# Mutating a minibinder against a Runella PepSY-like protein

The target is a beta-lactamase-inhibitor-like, PepSY-like domain-containing protein from Runella: MKKHILIVALIALSFQSCKSEVSYDQLPQNVKKNFTANIPDAKDVKWEENADYYFAHFTENGEKGIALFYKADGNWVETEKALSLNDLTPLQKESLIKRGQIRQLKELKKNDSTDVIKVEVSK

The starting binder has 74 residues: ELELPPIPLKDVDPDADGFLDYFKAQYPDADDIQVFEIYDTSDGNSISYAFIAGKDGEFYVLAAYDKDGNLILQ

Folding the sequences together gives this model.
Amino acid sequence: MKKHILIVALIALSFQSCKSEVSYDQLPQNVKKNFTANIPDAKDVKWEENADYYFAHFTENGEKGIALFYKADGNWVETEKALSLNDLTPLQKESLIKRGQIRQLKELKKNDSTDVIKVEVSK
Amino acid sequence: ELELPPIPLKDVDPDADGFLDYFKAQYPDADDIQVFEIYDTSDGNSISYAFIAGKDGEFYVLAAYDKDGNLILQ
């Protein structure tokens, strides 16, 4: 089966879909458990849902993040959290600047795939 | 300038996991290989991957590839 870029970008697609706010008390118990296991230091948490996913918007150590959970089984899918340029080594910064002006840096952690650093650049 | 990998990767899935597996096989003594997924918003959100390896306290840019597996020079 071919690996689909759509799977890699699930959180990015969430900004294009209709989402409804959901209260913490309405969440399945395993979603609550998996959120605490994955983001134990989360603050200012706000929950949303669409047809397939629950979304947790949170702050951790002063940086904004979003975590995604399947509605079907409550399993964690992925977490995206903002990074600053100071989180990169000088060589990493030099390599990325060659591709354009860095607009945004995020760490993407995924349940079933390699963790990556997402970089948005513009000319 | 860093030594580039050989010709384009034909049998590797053109995503972060596929490229990382290939580079780990090519550089088995590397301590750390970081994967960067780069989105160019000025070019219709085109995607590329860059790989940076650590070894013996040094860092090396291994390569960059587009989403189709074509080599993009650094």
């Amino acid at each position: 089966m071919k690996k689909h870029i759509l799977i890699v970008a699930l959180i990015a697609l969430s900004f294009q879909s209709c989402k409804s706010e959901v209260s913490y008390d309405q969440l399945p118990q395993n979603v609550k458990k998996n959120f605490t296991a994955n983001i134990p230091d989360a603050k200012d948490v706000k929950w949303e849902e669409n047809a397939d996913y629950y979304f947790a918007h949170f702050t951790e150590n002063g940086e904004k993040g979003i975590a995604l959970f399947y509605k079907a089984d409550g399993n964690w899918v992925e977490t995206e959290k903002a990074l600053s340029l100071n989180d990169l080594t000088p060589l990493q910064k030099e390599s990325l600047i060659k591709r354009g002006q860095i607009r945004q840096l995020k760490e993407l952690k995924k349940n079933d795939s390699t963790d990556v650093i997402k970089v948005e650049v513009s000319k | 300038e860093l030594e580039l990998p050989p010709i384009p990767l034909k049998d590797v899935d053109p995503d972060a996991d596929g490229f990382l597996d290939y580079f780990k096989a090519q550089y088995p003594d590397a301590d750390d290989i970081q994967v960067f997924e780069i989105y160019d918003t000025s070019d219709g959100n085109s995607i590329s991957y860059a790989f940076i390896a650590g070894k013996d306290g040094e860092f090396y840019v291994l390569a960059a590839y587009d989403k189709d597996g074509n080599l993009i020079l650094q």

The binder's first strand pairs with target strand residues I117 to V121, beside a target helix carrying Q92, L96 and R99. All structures and binding effects here are computed, not measured. Each candidate is made from, and compared with, the best design so far, called the baseline.

## D17→H and I38→V

This pair ranks worse. Binder D17, in the first helix, hydrogen-bonds to target T114, while first-strand I38 packs against target L96, R99, V119 and V121. The candidate has no reliable pose, and either mutation could be responsible.

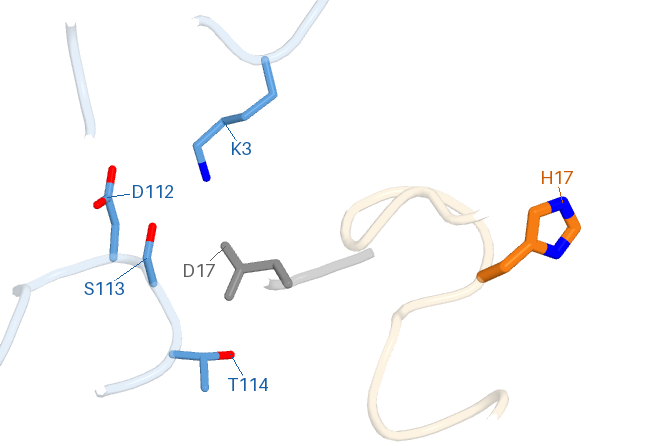
D17→H overlaid on the baseline near target S113 and T114, with the old side chain gray, the new one orange and target residues blue. Throughout, dashed lines are the polar contacts of just the one model drawn; only those that persist from model to model count as bonds in the text.

## F36→A and V61→L

Predicted binding is far weaker, with no dependable placement. First-strand F36 rests on target Q92, L96 and I117, whereas third-strand V61 only grazes target S95. Removing the ring plausibly empties a hydrophobic patch, though V61→L may contribute.

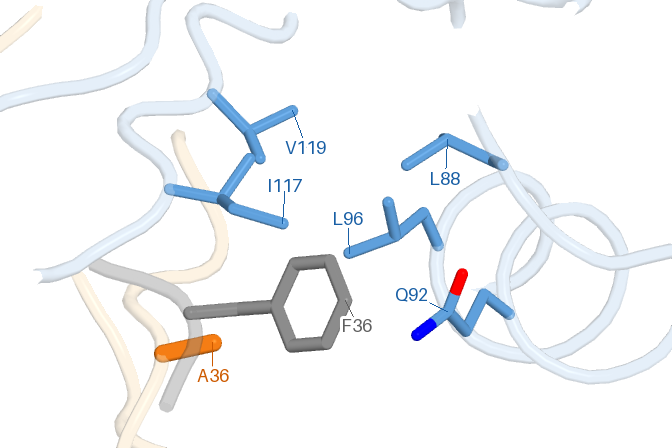
F36→A overlaid on the baseline near target Q92, L96 and I117.

## T41→R

Computed binding goes up. In the loop after the first strand, arginine keeps threonine's packing on target E120 and its backbone pairing with target V121. It trades another hydrogen bond to V121 for a salt bridge with E120, which likely explains the gain. The baseline now includes R41.

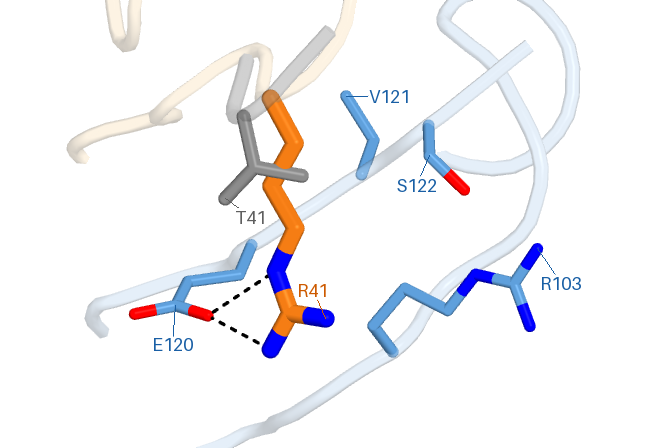
T41→R beside target R103, E120 and V121.

## V35→P

This mutation is predicted to be deleterious. Proline preserves this first-strand position's contact with target V116 and backbone bond to target I117, and also reaches target T114. Binder Q34 gains contacts, but binder I38 loses target V119, which may outweigh them.

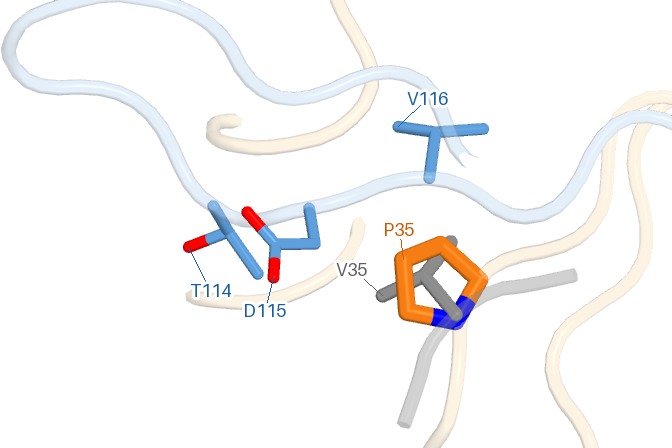
V35→P beside target T114, D115 and V116.

## F59→Q

The candidate ranks better. In the baseline, this third-strand phenylalanine hardly reaches target T89 and L91. Glutamine packs against T89 and hydrogen-bonds to it, so an amide seems to suit this polar spot. Binder Y65 also gains a backbone hydrogen bond to target R99, and Q59 carries forward.

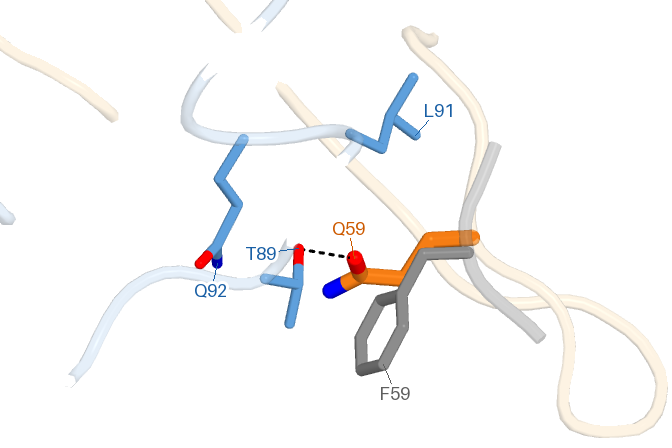
F59→Q beside target T89, L91 and Q92.

## S46→D and A64→L

Together these are computed to be unfavorable. Second-strand position 46 makes no lasting target contact either way. On the third strand, leucine packs against target R99, which alanine only brushes. However, binder I38, S42 and Y49 lose contacts with target V119, K123 and R99, respectively. The added bulk may displace them, but neither mutation is tested alone.

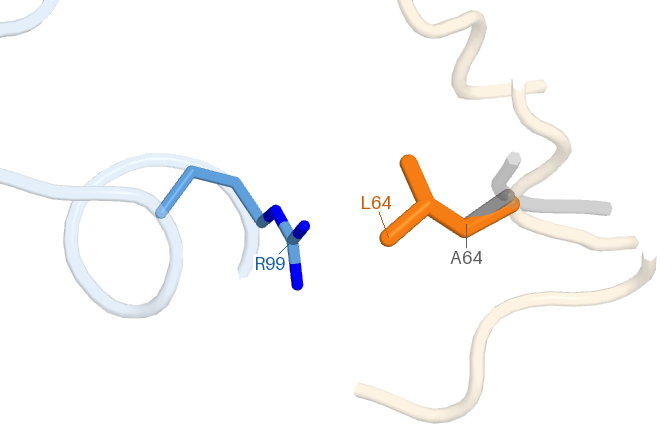
A64→L beside target R99.

## I38→T and Y39→A

Computed binding goes down sharply, and no trustworthy pose emerges. Binder I38 loses hydrophobic character next to target L96, V119 and V121, and its strand neighbor Y39 loses the ring that lies on target K118. Either could undermine the strand pairing.

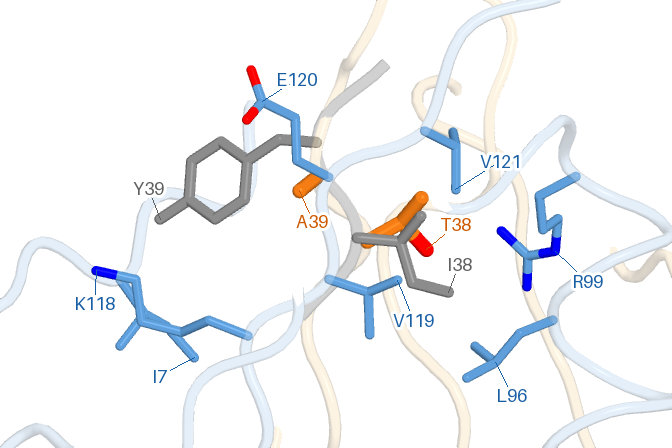
I38→T and Y39→A overlaid on the baseline near target L96, K118, V119 and V121.

## P14→L

This candidate ranks worse. The loop proline lightly touches target K3 and I5, while leucine finds no stable partner. The pose shifts and binder Y65 loses its bond to target R99. Proline's rigidity may help shape the loop.

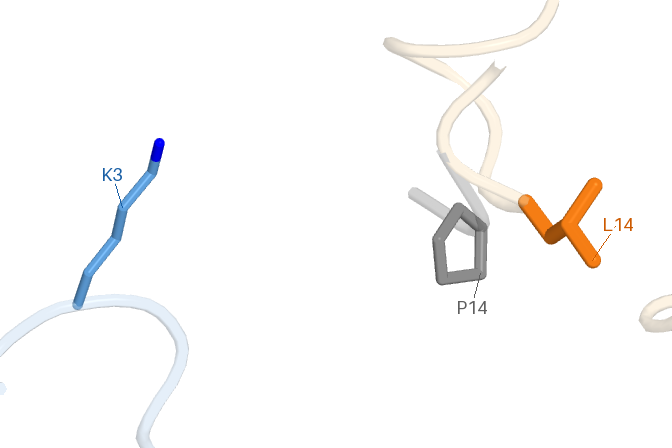
P14→L near target K3.

## K10→E

Predicted binding is much weaker, and the binder adopts a different pose. Neither residue at this loop position contacts the target consistently, so direct contacts do not explain the cost of reversing the charge.

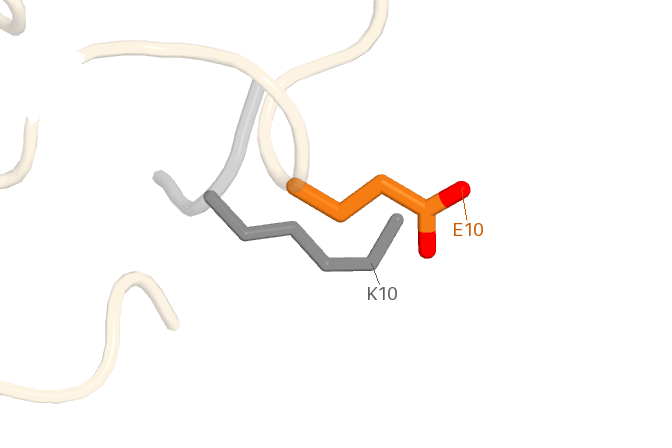
K10→E with the old binder overlaid on the new pose and no target residue close enough to draw.

## S42→Y and I47→R

The combination is computed to be strongly unfavorable. Loop residue S42 packs against target K123 and hydrogen-bonds to its backbone, while second-strand I47 skims target I5 and L6. The candidate docks differently, with tyrosine grazing target T89 and Q92 and arginine near the like-charged target R99. Lost bonding and repulsion are both possible causes.

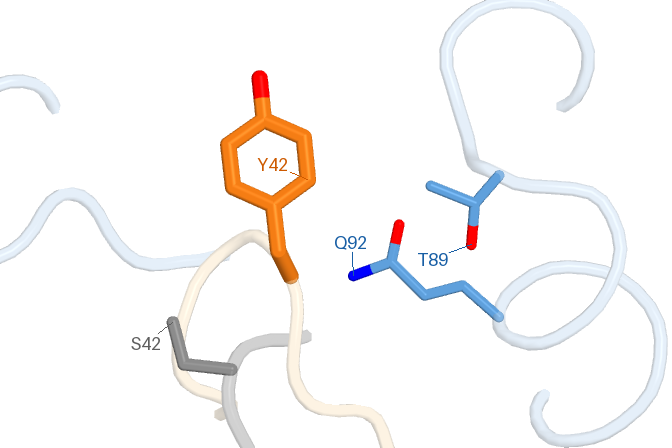
S42→Y near target T89 and Q92, with the old binder overlaid on the new pose.

## Y39→H

Computed binding goes down. Histidine keeps the backbone bonds to target V119 and V121 but loses tyrosine's packing on target K118. Binder I38, Y49 and Q59 also lose contacts. The larger ring probably covers lysine's hydrocarbon stem better.

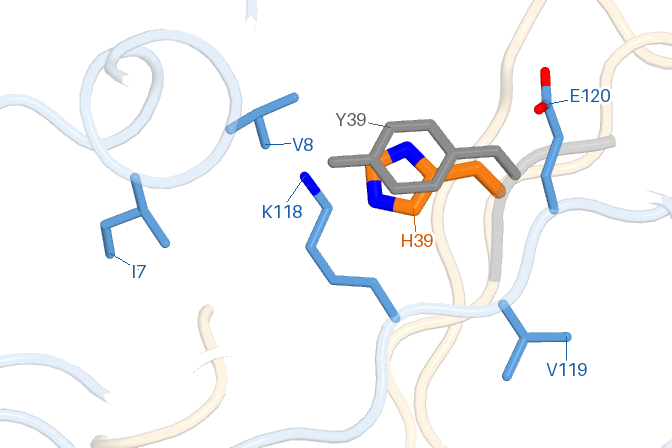
Y39→H beside target K118, V119 and E120.

## Q74→M

This mutation ranks worse. The binder's terminal glutamine just reaches target K98, and methionine adds only a glancing contact with target S95. The pose shifts and binder Y65 loses its bond to target R99, for no obvious local reason.

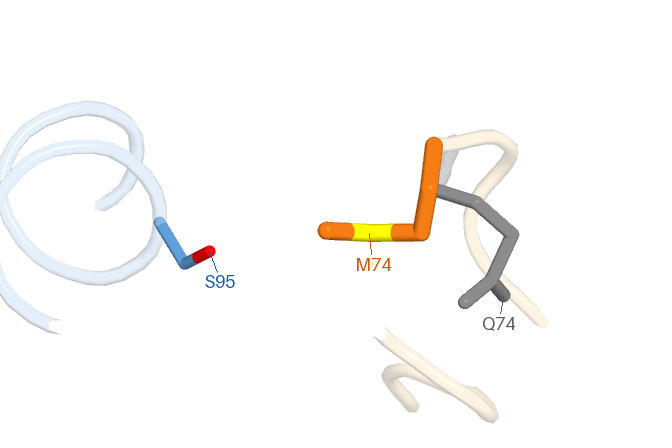
Q74→M near target S95.

## Q34→H

Predicted binding is weaker. First-strand glutamine hydrogen-bonds to target Q92, whereas histidine holds no target contact. The pose moves, costing hydrogen bonds from binder D17 to target T114 and from binder Y49 and Y65 to target R99. Glutamine's flexible amide may reach partners that a ring cannot.

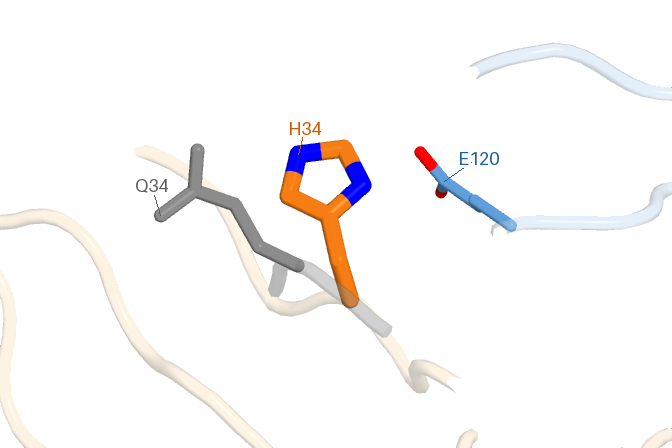
Q34→H near target E120, with the old binder overlaid on the new pose.

## Q34→F and R41→D

This pair ranks far worse and yields no credible pose. Phenylalanine cannot make glutamine's side-chain hydrogen bond to target Q92, and aspartate would put a negative charge where arginine pairs with target E120. Their separate costs are unknown.

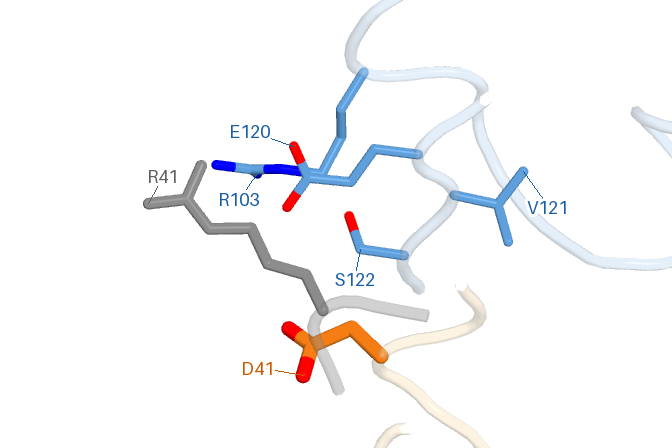
R41→D near target R103, E120 and V121.

## V35→P and L73→E

The pair is predicted to be beneficial and becomes the baseline. Near the binder's C-terminus, glutamate forms a salt bridge with target K98, where leucine had no lasting contact. Proline again adds packing on target T114. Binder Q34 switches from target Q92 to D115 and I117, and binder Y39 gains target E120.

Since V35→P alone ranked worse, the salt bridge is a tempting explanation. However, that earlier baseline lacked Q59, and L73→E is never tested alone.

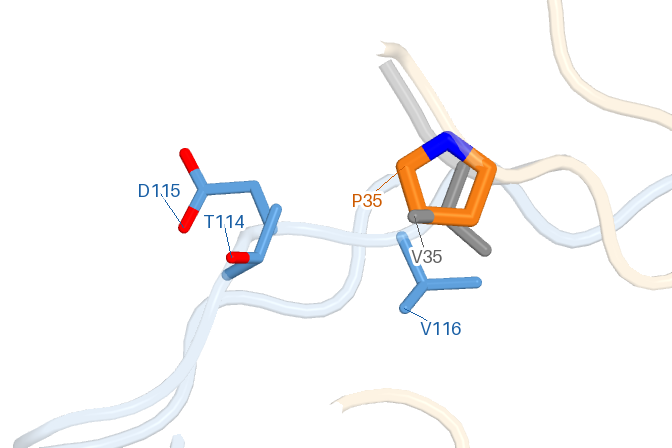
V35→P beside target T114, D115 and V116.

## F36→L

Computed binding goes down. Leucine still packs on target L96 and I117 but no longer reaches target Q92. Binder I52 gains target L91, yet binder I38 loses target V119 and binder R41 sits near the like-charged target R103. As with alanine, a smaller side chain appears to fill this patch less well.

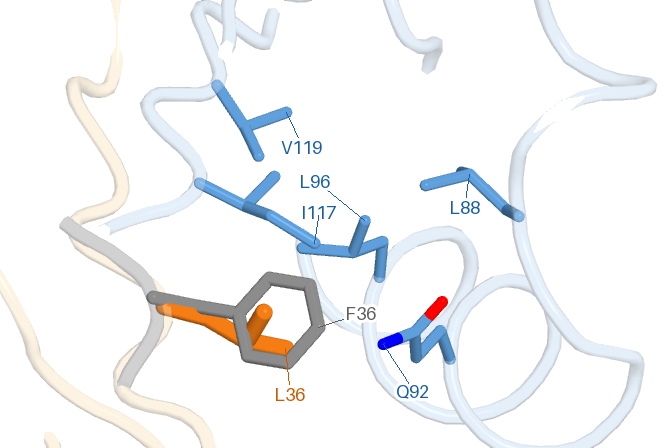
F36→L beside target Q92, L96 and I117.

## What this target wants from a binder

The best design carries V35→P, T41→R, F59→Q and L73→E. It ranks far better than the start, and its predicted interface is confident.

Its sequence is: ELELPPIPLKDVDPDADGFLDYFKAQYPDADDIQPFEIYDRSDGNSISYAFIAGKDGEQYVLAAYDKDGNLIEQ

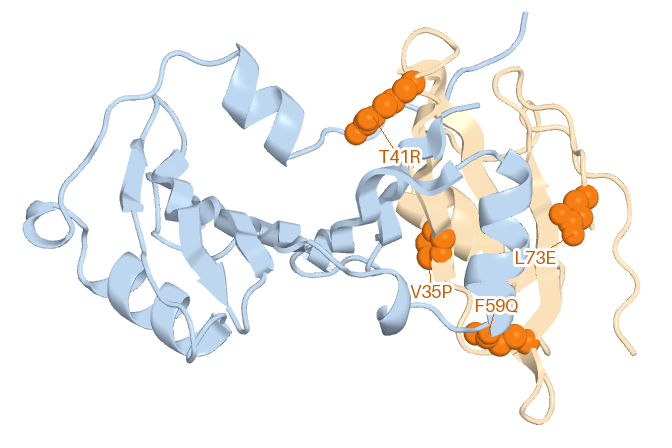
The final complex, with the target pale blue, the binder pale orange and side chains that differ from the start as orange spheres.

The predictions favor a binder strand whose positions 35, 37, 39 and 41 pair through the backbone with target I117, V119 and V121. Along it, they favor large side chains: F36 against target L96 and I117, I38 against target L96, V119 and V121, and Y39 over target K118. The evidence for I38 comes only from its contacts and from double mutations.

Around that core, the modelled preference is for matched polar groups: binder R41 facing target E120, Q59 facing target T89, and a flexible amide at binder position 34. Binder E73 facing target K98 and proline at 35 are supported only as a pair.

The predictions argue against shrinking the core side chains, putting rings at position 34, or bringing like charges near target E120 or R99. They also favor keeping binder K10, P14 and Q74, whose tested replacements move the pose even though these residues make little or no target contact.